Scientist: The target is a DUF4258 domain-containing protein from Planctomycetota, possibly just one domain of it, and the binder is a nanobody.

Target sequence: MPFYRYQWTRESEVHLAENGVTPEDFEEVVGDPDWVQSSRTTGRPIAFGATTTGKYLACVYELLDEVTVLPITAYEPDEG

Starting nanobody: QVQLVESGGGLVQPGGSLRLSCAASGFTSKYFIMGWFRQDPGKEREFVAALHWSFGLTAYADSVKGRFTISRDNAKNTLYLQMNNPKPEDTAVYYCARKEPGGGQSNIDAYDYWGQGTQVTVSS

Here is the predicted structure of the unmutated complex.
């Protein structure tokens, strides 16, 4: 697999920080997810996985091309 | 110790239905994925379906989508595969499997625990 490039924006970094998620946490999950699916509402991929910091995250992103990830948001999912 | 025990295999007519069960015991982790794989003699084991236990997410191989349904009963710690409208091509040994976090839900190499398998035969 090619190594991903992440196009972090000020808006996405601030948004993730509000949820307690660092860019490193996000990249850990998206780079080696245990589950990937598409958002029902937007079609954006959602990667699920654990971080080395002990979080379990859902990470929403767009693929701008085969190797470029645009981070959108991330959160700790509710068990349901 | 960790155990996965499949049941419910057998002979089924095309267009009929069959439900496989997988009883799981000895697991303690919170975030895990279970799946069904199948294997014809002389071929590699292939992905059929997966379920994220904690969030109820499901994924299917294209060849079974719309015909098979994966589900769970949390109280019984049991995974199911409902096989509707089976075809002769669905004839295989079906394996229940479980993985810990890491690796994709359809990646066979990510699954660490396996049952012994149950034979499903769809008459032609």
């Amino acid at each position: 697999m090619p190594f991903y490039r992440y196009q972090w924006t000020r808006e996405s970094e601030v948004h993730l920080a509000e949820n307690g998620v660092t860019p490193e946490d996000f990249e850990e999950v998206v780079g080696d997810p245990d589950w990937v699916q598409s958002s029902r509402t937007t079609g954006r991929p959602i990667a699920f996985g654990a971080t080395t910091t002990g979080k379990y995250l859902a990470c929403v992103y767009e693929l701008l091309d085969e190797v470029t990830v645009l981070p959108i948001t991330a959160y700790e999912p509710d068990e349901g | 110790q960790v155990q996965l025990v499949e049941s419910g295999g057998g002979l089924v007519q095309p267009g009929g239905s069959l439900r496989l069960s997988c009883a799981a015991s000895g697991f303690t982790s919170k975030y895990f994925i279970m799946g069904w794989f199948r294997q014809d003699p002389g071929k590699e084991r292939e992905f059929v379906a997966a379920l994220h236990w904690s969030f109820g997410l499901t994924a299917y191989a294209d060849s079974v989508k719309g015909r098979f349904t994966i589900s769970r009963d949390n109280a019984k710690n049991t995974l199911y595969l409902q096989m509707n409208n089976p075809k002769p091509e669905d004839t295989a040994v079906y394996y229940c499997a479980r993985k810990e976090p890491g690796g994709g839900q359809s990646n066979i190499d990510a699954y660490d625990y396996w049952g012994q398998g149950t034979q499903v035969t769809v008459s032609s």

What is the site like?

Colleague: It centers on target strands carrying the aromatics W35, F48 and Y56, flanked by the acidic D32, D34, D78 and E79. Every structure and binding outcome here is computed, not measured. Numbering is sequential along each chain, with no antibody scheme. Each variant is built on and compared with the reference, the best design so far.

Scientist: Take L to S at position 57 and Q to M at position 105. Binder L57 rests on target W35, Q37 and F48, while binder Q105 touches W35 and hydrogen-bonds to the target backbone. Keep or toss?

Colleague: Toss; predicted binding is far worse, with no reliable pose. Serine probably covers the aromatics poorly, though either mutation could be responsible.

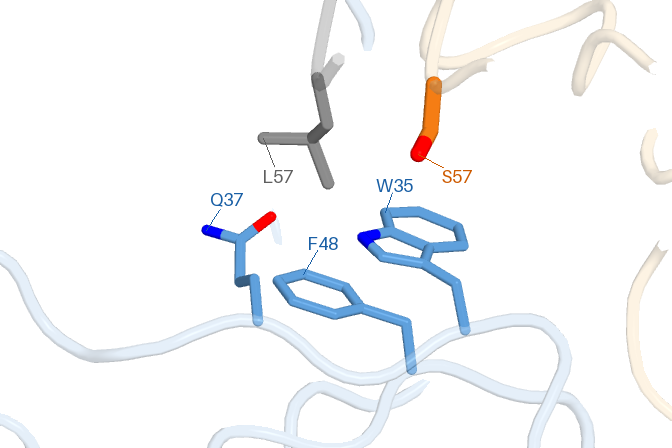
L to S at position 57, with the old side chain gray, the new one orange, and target W35, Q37 and F48 blue. Only one of the repeated predictions is pictured each time, with dashes for its possible hydrogen bonds; some don't hold up in repeat predictions, and the text doesn't count them.

Scientist: What's the verdict on I to R at position 33, which sits against target D34 and W35?

Colleague: Unfavorable: much weaker predicted binding. No convincing pose emerges. Despite the nearby acid, arginine may be too long and polar for this spot.

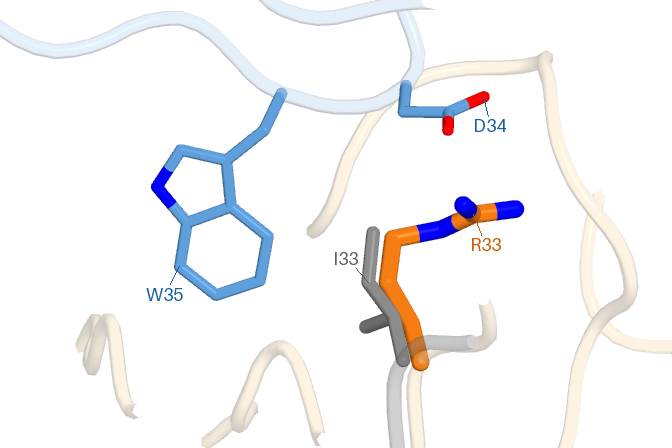
I to R at position 33, beside target D34 and W35.

Scientist: Does K to R at position 30 with G to N at position 102 improve or worsen binding? The lysine salt-bridges target E79, and the glycine grazes target D32 through D34.

Colleague: Worsens it, in the prediction. Arginine keeps the bridge but loses packing, and asparagine gains a backbone hydrogen bond to target D34. Those contacts don't clearly explain the decline.

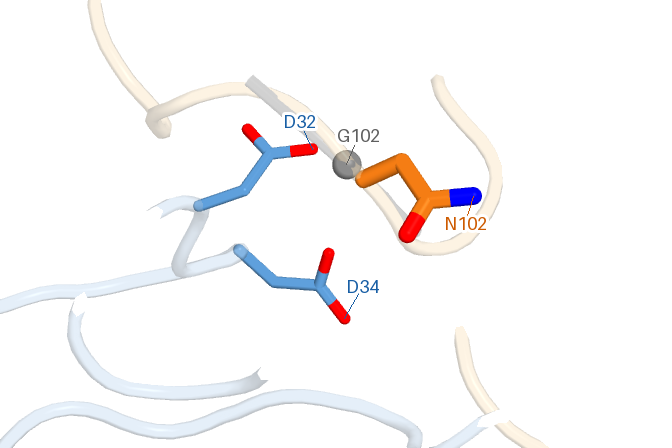
G to N at position 102, near target D32 and D34.

Scientist: Would Y to M at position 31 plus G to V at position 103 make a stronger or weaker candidate? The tyrosine leans on target Y56, and the glycine's backbone bonds to target P33.

Colleague: Far weaker, as modelled, and without a dependable pose. Losing the ring or crowding the CDR3 backbone could each explain it.

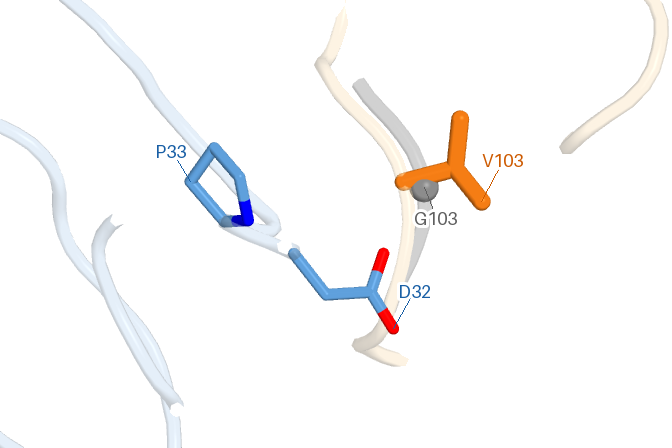
G to V at position 103, near target D32 and P33.

Scientist: S to Y at position 106, which has no steady target contact: keep or toss?

Colleague: Keep; predicted binding improves, making this the reference. Tyrosine has no lasting contact either, but binder H52 now packs against target Y56 and binder G102 gains a backbone bond to target D34, while binder K30 loses some packing. The benefit may be indirect, through loop shape.

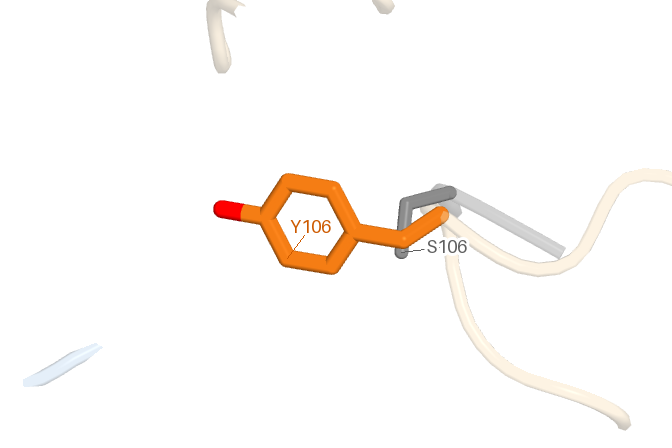
S to Y at position 106, with no target residue close enough to draw.

Scientist: Your verdict on H to Y at position 52, S to T at position 54 and G to D at position 102? Histidine touches target W35 and bonds to Y56, serine brushes target E79, and glycine has that D34 bond.

Colleague: Unfavorable: computed binding is far weaker. Tyrosine preserves histidine's contacts and threonine adds some with target E79 and G80, but backbone bonds to target D32 and D34 disappear. That acidic patch plausibly repels the aspartate.

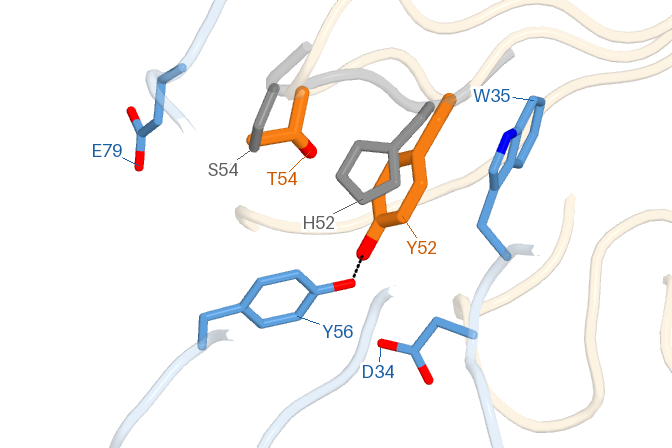
H to Y at position 52 and S to T at position 54, with target W35, Y56 and E79.

Scientist: Does G to Y at position 102 alone, where the backbone bonds to target D34, improve or worsen things?

Colleague: It worsens predicted binding. Tyrosine only skims target D32 and D34, and both that bond and binder G104's bond to target P33 go. The loop may need glycine's flexibility here.

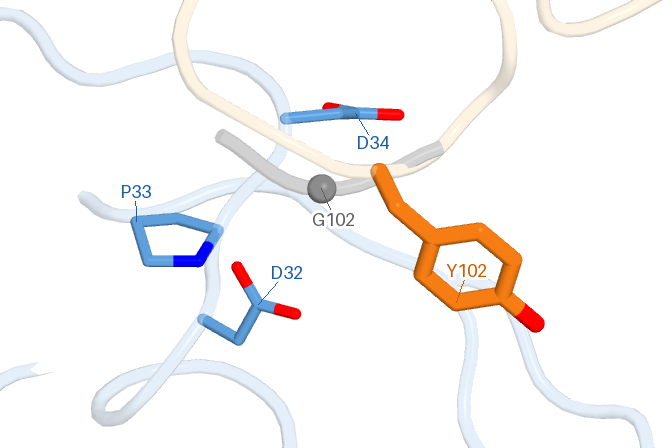
G to Y at position 102, near target D32, P33 and D34.

Scientist: Stronger or weaker with I to V at position 33 and L to G at position 57? Isoleucine contacts target D34 and W35; leucine covers target W35, Q37 and F48.

Colleague: Much weaker, by prediction. Valine holds only target W35, and glycine hardly reaches the surface. Stripping away leucine's hydrophobic cover seems the larger loss.

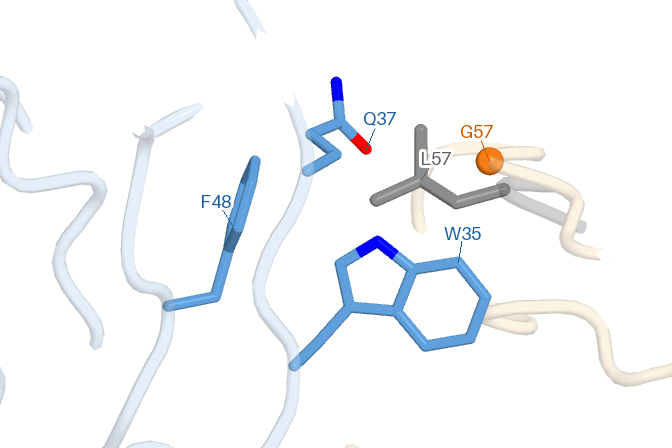
L to G at position 57, with target W35, Q37 and F48.

Scientist: Consider F to G at position 55, T to L at position 58 and G to A at position 104. Phenylalanine lies on target Y56 and P77 through E79, threonine grazes target W35, and glycine bonds to target P33. Keep or toss?

Colleague: Toss; modelled binding falls sharply, leaving no trustworthy pose. I suspect the missing ring, though three mutations prevent a firm attribution.

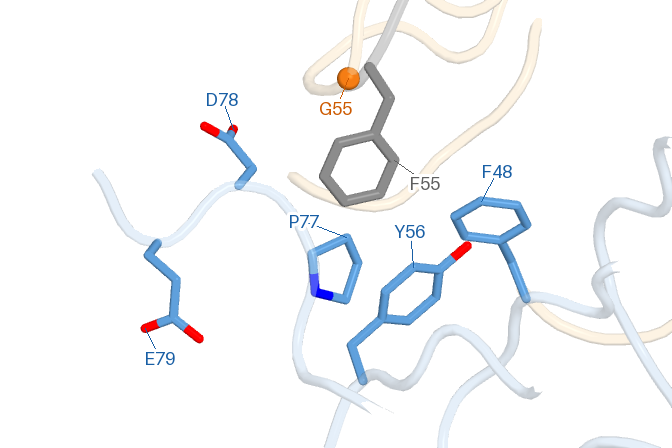
F to G at position 55, with target F48, Y56, P77, D78 and E79.

Scientist: What's the verdict on Y to E at position 31? That tyrosine packs against target Y56 and hydrogen-bonds to target E79.

Colleague: Unfavorable: weaker expected binding. Both contacts vanish, and glutamate puts a negative charge near target E79, probably adding repulsion.

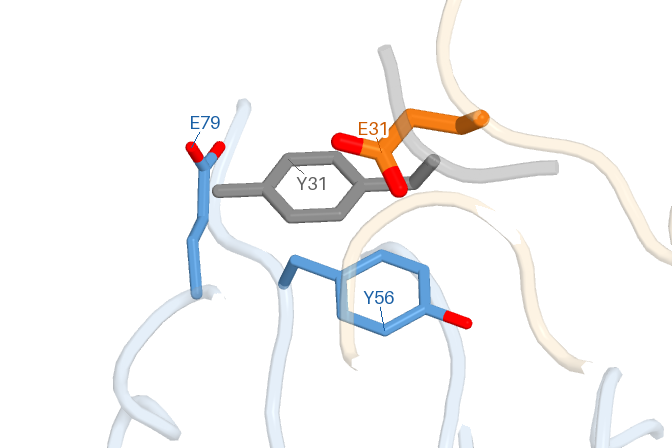
Y to E at position 31, near target Y56 and E79.

Scientist: Does I to V at position 33 with S to A at position 54 help or hurt? Isoleucine touches target D34 and W35, and serine just reaches target E79.

Colleague: It improves predicted binding and becomes the reference. Valine retains target W35 and alanine makes no steady contact, so the contacts don't explain the gain. It does suggest that glycine at 57 was valine's costly partner earlier.

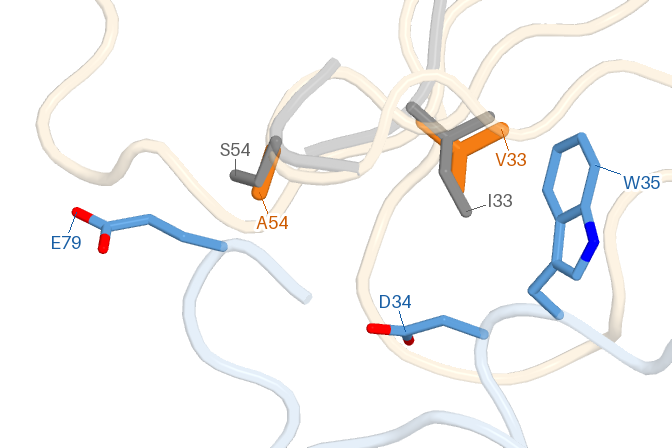
I to V at position 33 and S to A at position 54, with target D34, W35 and E79.

Scientist: Now L to Y at position 57, T to V at position 58 and G to Y at position 104. Leucine covers target W35, Q37 and F48, threonine skims W35, and glycine bonds to target P33. Stronger or weaker?

Colleague: Far weaker, as computed. Positions 57 and 58 keep their contacts, but binder Y104 trades the backbone bond for packing against target P33 and V36. Binder H52 and F55 each lose an aromatic contact, so the added bulk may shift the fit.

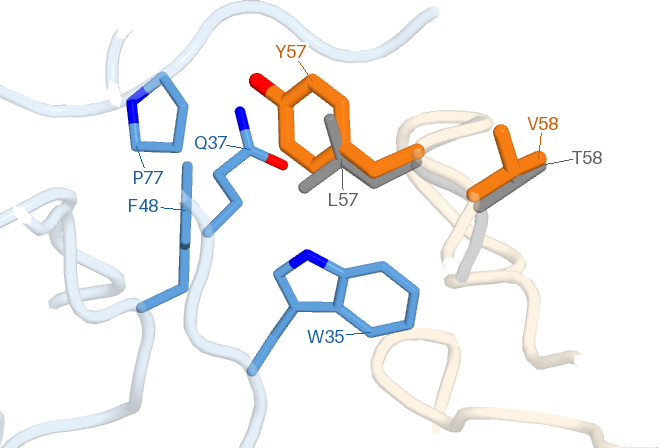
L to Y at position 57 and T to V at position 58, with target W35, Q37 and F48.

Scientist: Take A to W at position 54, P to R at position 101 and G to K at position 103. Alanine has no steady contact, proline brushes target D34, and glycine's backbone bonds to target D32 and P33. Keep or toss?

Colleague: Keep; predicted binding improves, and this is now the reference. Tryptophan packs against and hydrogen-bonds to target D78. Arginine salt-bridges target D34, taking over from binder K99, and touches target A50. Lysine preserves the backbone bonds. Engaging both acidic flanks may explain the gain.

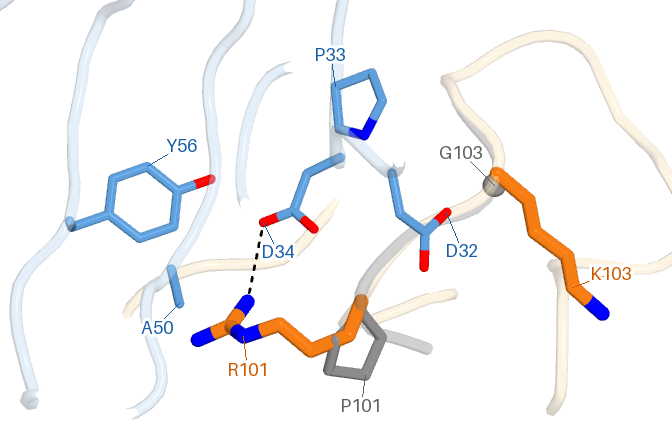
G to K at position 103 and P to R at position 101, with target D32, P33, D34 and A50.

Scientist: Your verdict on K to R at position 30 and K to G at position 103? The first lysine now salt-bridges target D78; the second makes those backbone bonds.

Colleague: Indifferent: no real predicted change, so the reference stays. Arginine only grazes target D78, while glycine keeps both bonds. Position 103 seems to work through its backbone.

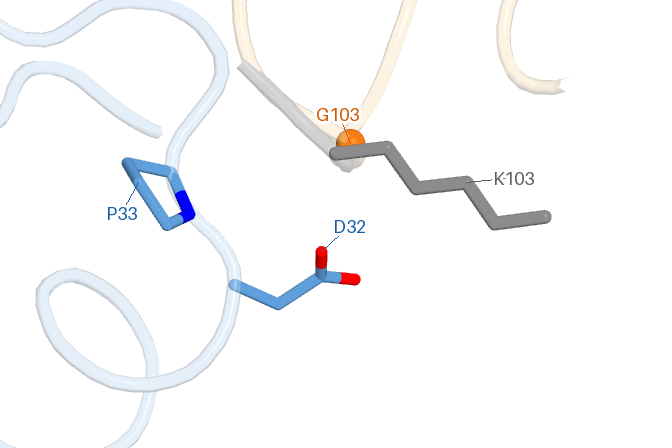
K to G at position 103, near target D32 and P33.

Scientist: Do A to D at position 50, L to M at position 51 and F to V at position 55 improve or worsen binding? Binder A50 rests on target W35, leucine grazes it, and phenylalanine spans target F48, Y56, P77 and D78.

Colleague: They worsen it, as modelled. Positions 50 and 51 keep their contacts, but valine reaches only target F48 and P77, and polar bonds to target D78 disappear elsewhere. Valine's shorter reach or aspartate's charge against target W35 could be the cause.

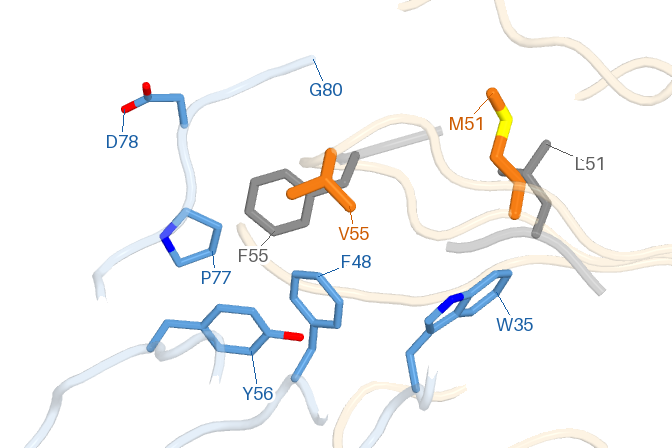
F to V at position 55 and L to M at position 51, with target W35, F48, Y56, P77 and D78.

Scientist: Stronger or weaker with F to N at position 55, L to N at position 57 and K to N at position 103? The first two cover the target's aromatics; the third bonds to target D32 and P33.

Colleague: Much weaker, the prediction says, with no credible pose. Polar amides are probably poor substitutes for that hydrophobic pair.

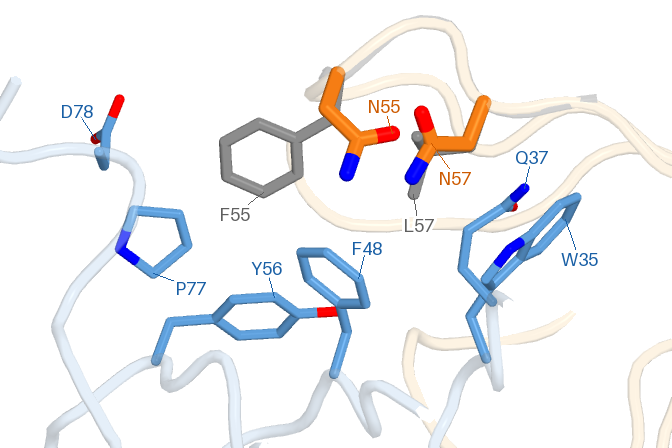
F to N at position 55 and L to N at position 57, laid onto the reference pose beside target W35, F48, Y56 and P77.

Scientist: K to Q at position 30 and R to P at position 101, where the old residues salt-bridge target D78 and D34 respectively: keep or toss?

Colleague: Toss; expected binding drops steeply. Both bridges go, and binder Y31 and W54 also release target D78. This supports a role for positive charge on the flanks, without separating the two positions.

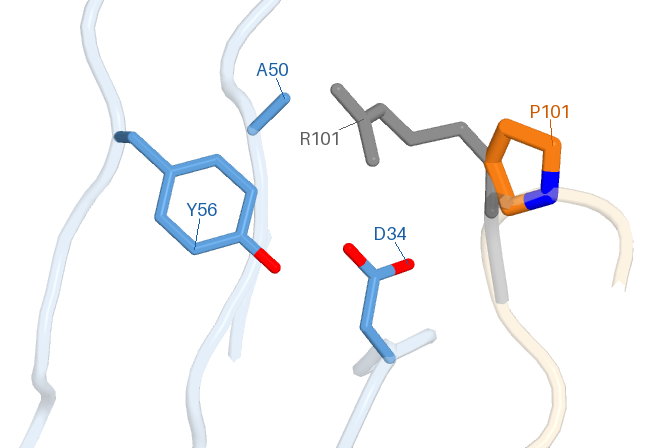
R to P at position 101, with target D34, A50 and Y56.

Scientist: What's the verdict on F to Y at position 55, G to Y at position 102 and Q to V at position 105? Phenylalanine fills the patch around target F48, glycine bonds to target D34, and glutamine touches target W35 and bonds to V36's backbone.

Colleague: Unfavorable: far weaker predicted binding, and no reliable pose. Tyrosine at 102 already hurts alone; the extra hydroxyl at 55 or the lost amide may compound that.

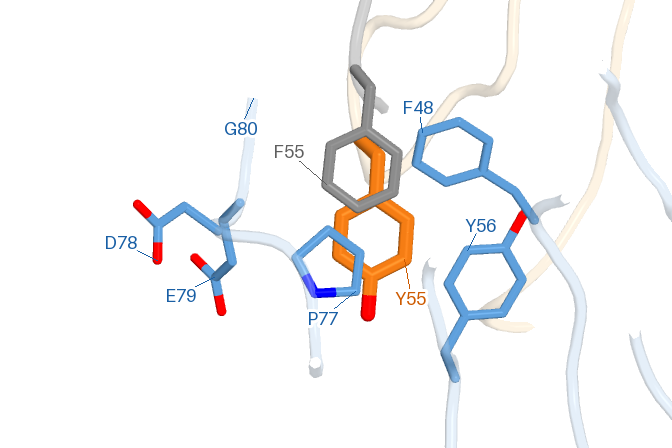
F to Y at position 55, with target F48, Y56, P77 and D78.

Scientist: Do L to D at position 51, G to P at position 102 and G to R at position 104 help or hurt? Leucine hardly meets target W35, and the glycines bond to target D34 and P33.

Colleague: They greatly worsen computed binding, and the pose is uncertain. Proline stiffens the backbone and lacks an amide hydrogen, so it may disrupt CDR3, though the other mutations could contribute.

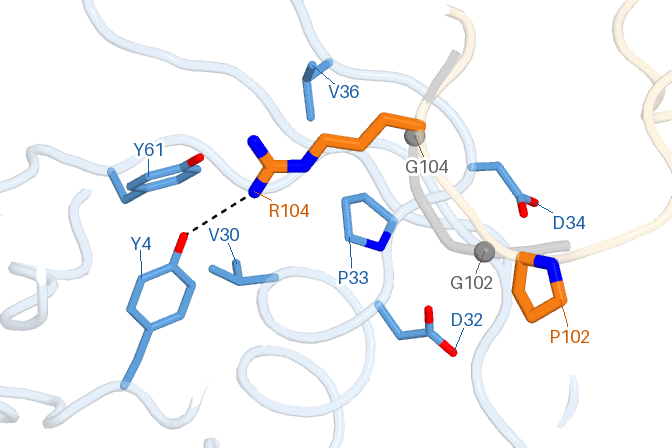
G to R at position 104 and G to P at position 102, with target D32, P33, D34 and V36.

Scientist: Which design comes out best overall?

Colleague: The one carrying V33, W54, R101, K103 and Y106. It is predicted to bind far better than the start, with a confidently modelled interface.

Final sequence: QVQLVESGGGLVQPGGSLRLSCAASGFTSKYFVMGWFRQDPGKEREFVAALHWWFGLTAYADSVKGRFTISRDNAKNTLYLQMNNPKPEDTAVYYCARKERGKGQYNIDAYDYWGQGTQVTVSS

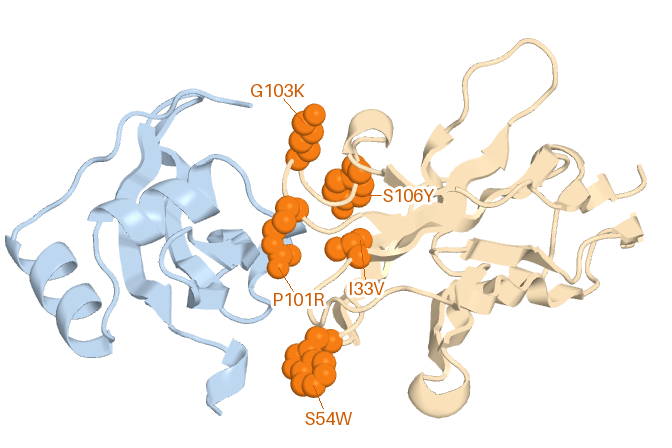
The final complex, with the target pale blue, the binder pale orange and side chains that differ from the start as orange spheres.

Scientist: So what does this target want from a binder?

Colleague: The predictions favor hydrophobic cover for its aromatic center. Binder F55 and L57 share target F48, binder V33, A50 and A59 fit compactly against target W35, and the rings of binder Y31 and H52 meet target Y56. The acidic flanks favor positive charges and hydrogen-bond donors: binder R101 at target D34, and binder K30, Y31 and W54 at target D78. Binder positions 102 to 104 bond through their backbone, favoring glycine at 102 and 104 and accepting glycine or lysine at 103. Beside them, Q105 offers an amide to the target backbone, and Y106 seems to help indirectly.

Many of these preferences rest on combined mutations. With that caution, the predictions argue against new acids near the target's own, arginine at 33, small or polar residues at 55 and 57, and bulk or stiffness at 102 and 104.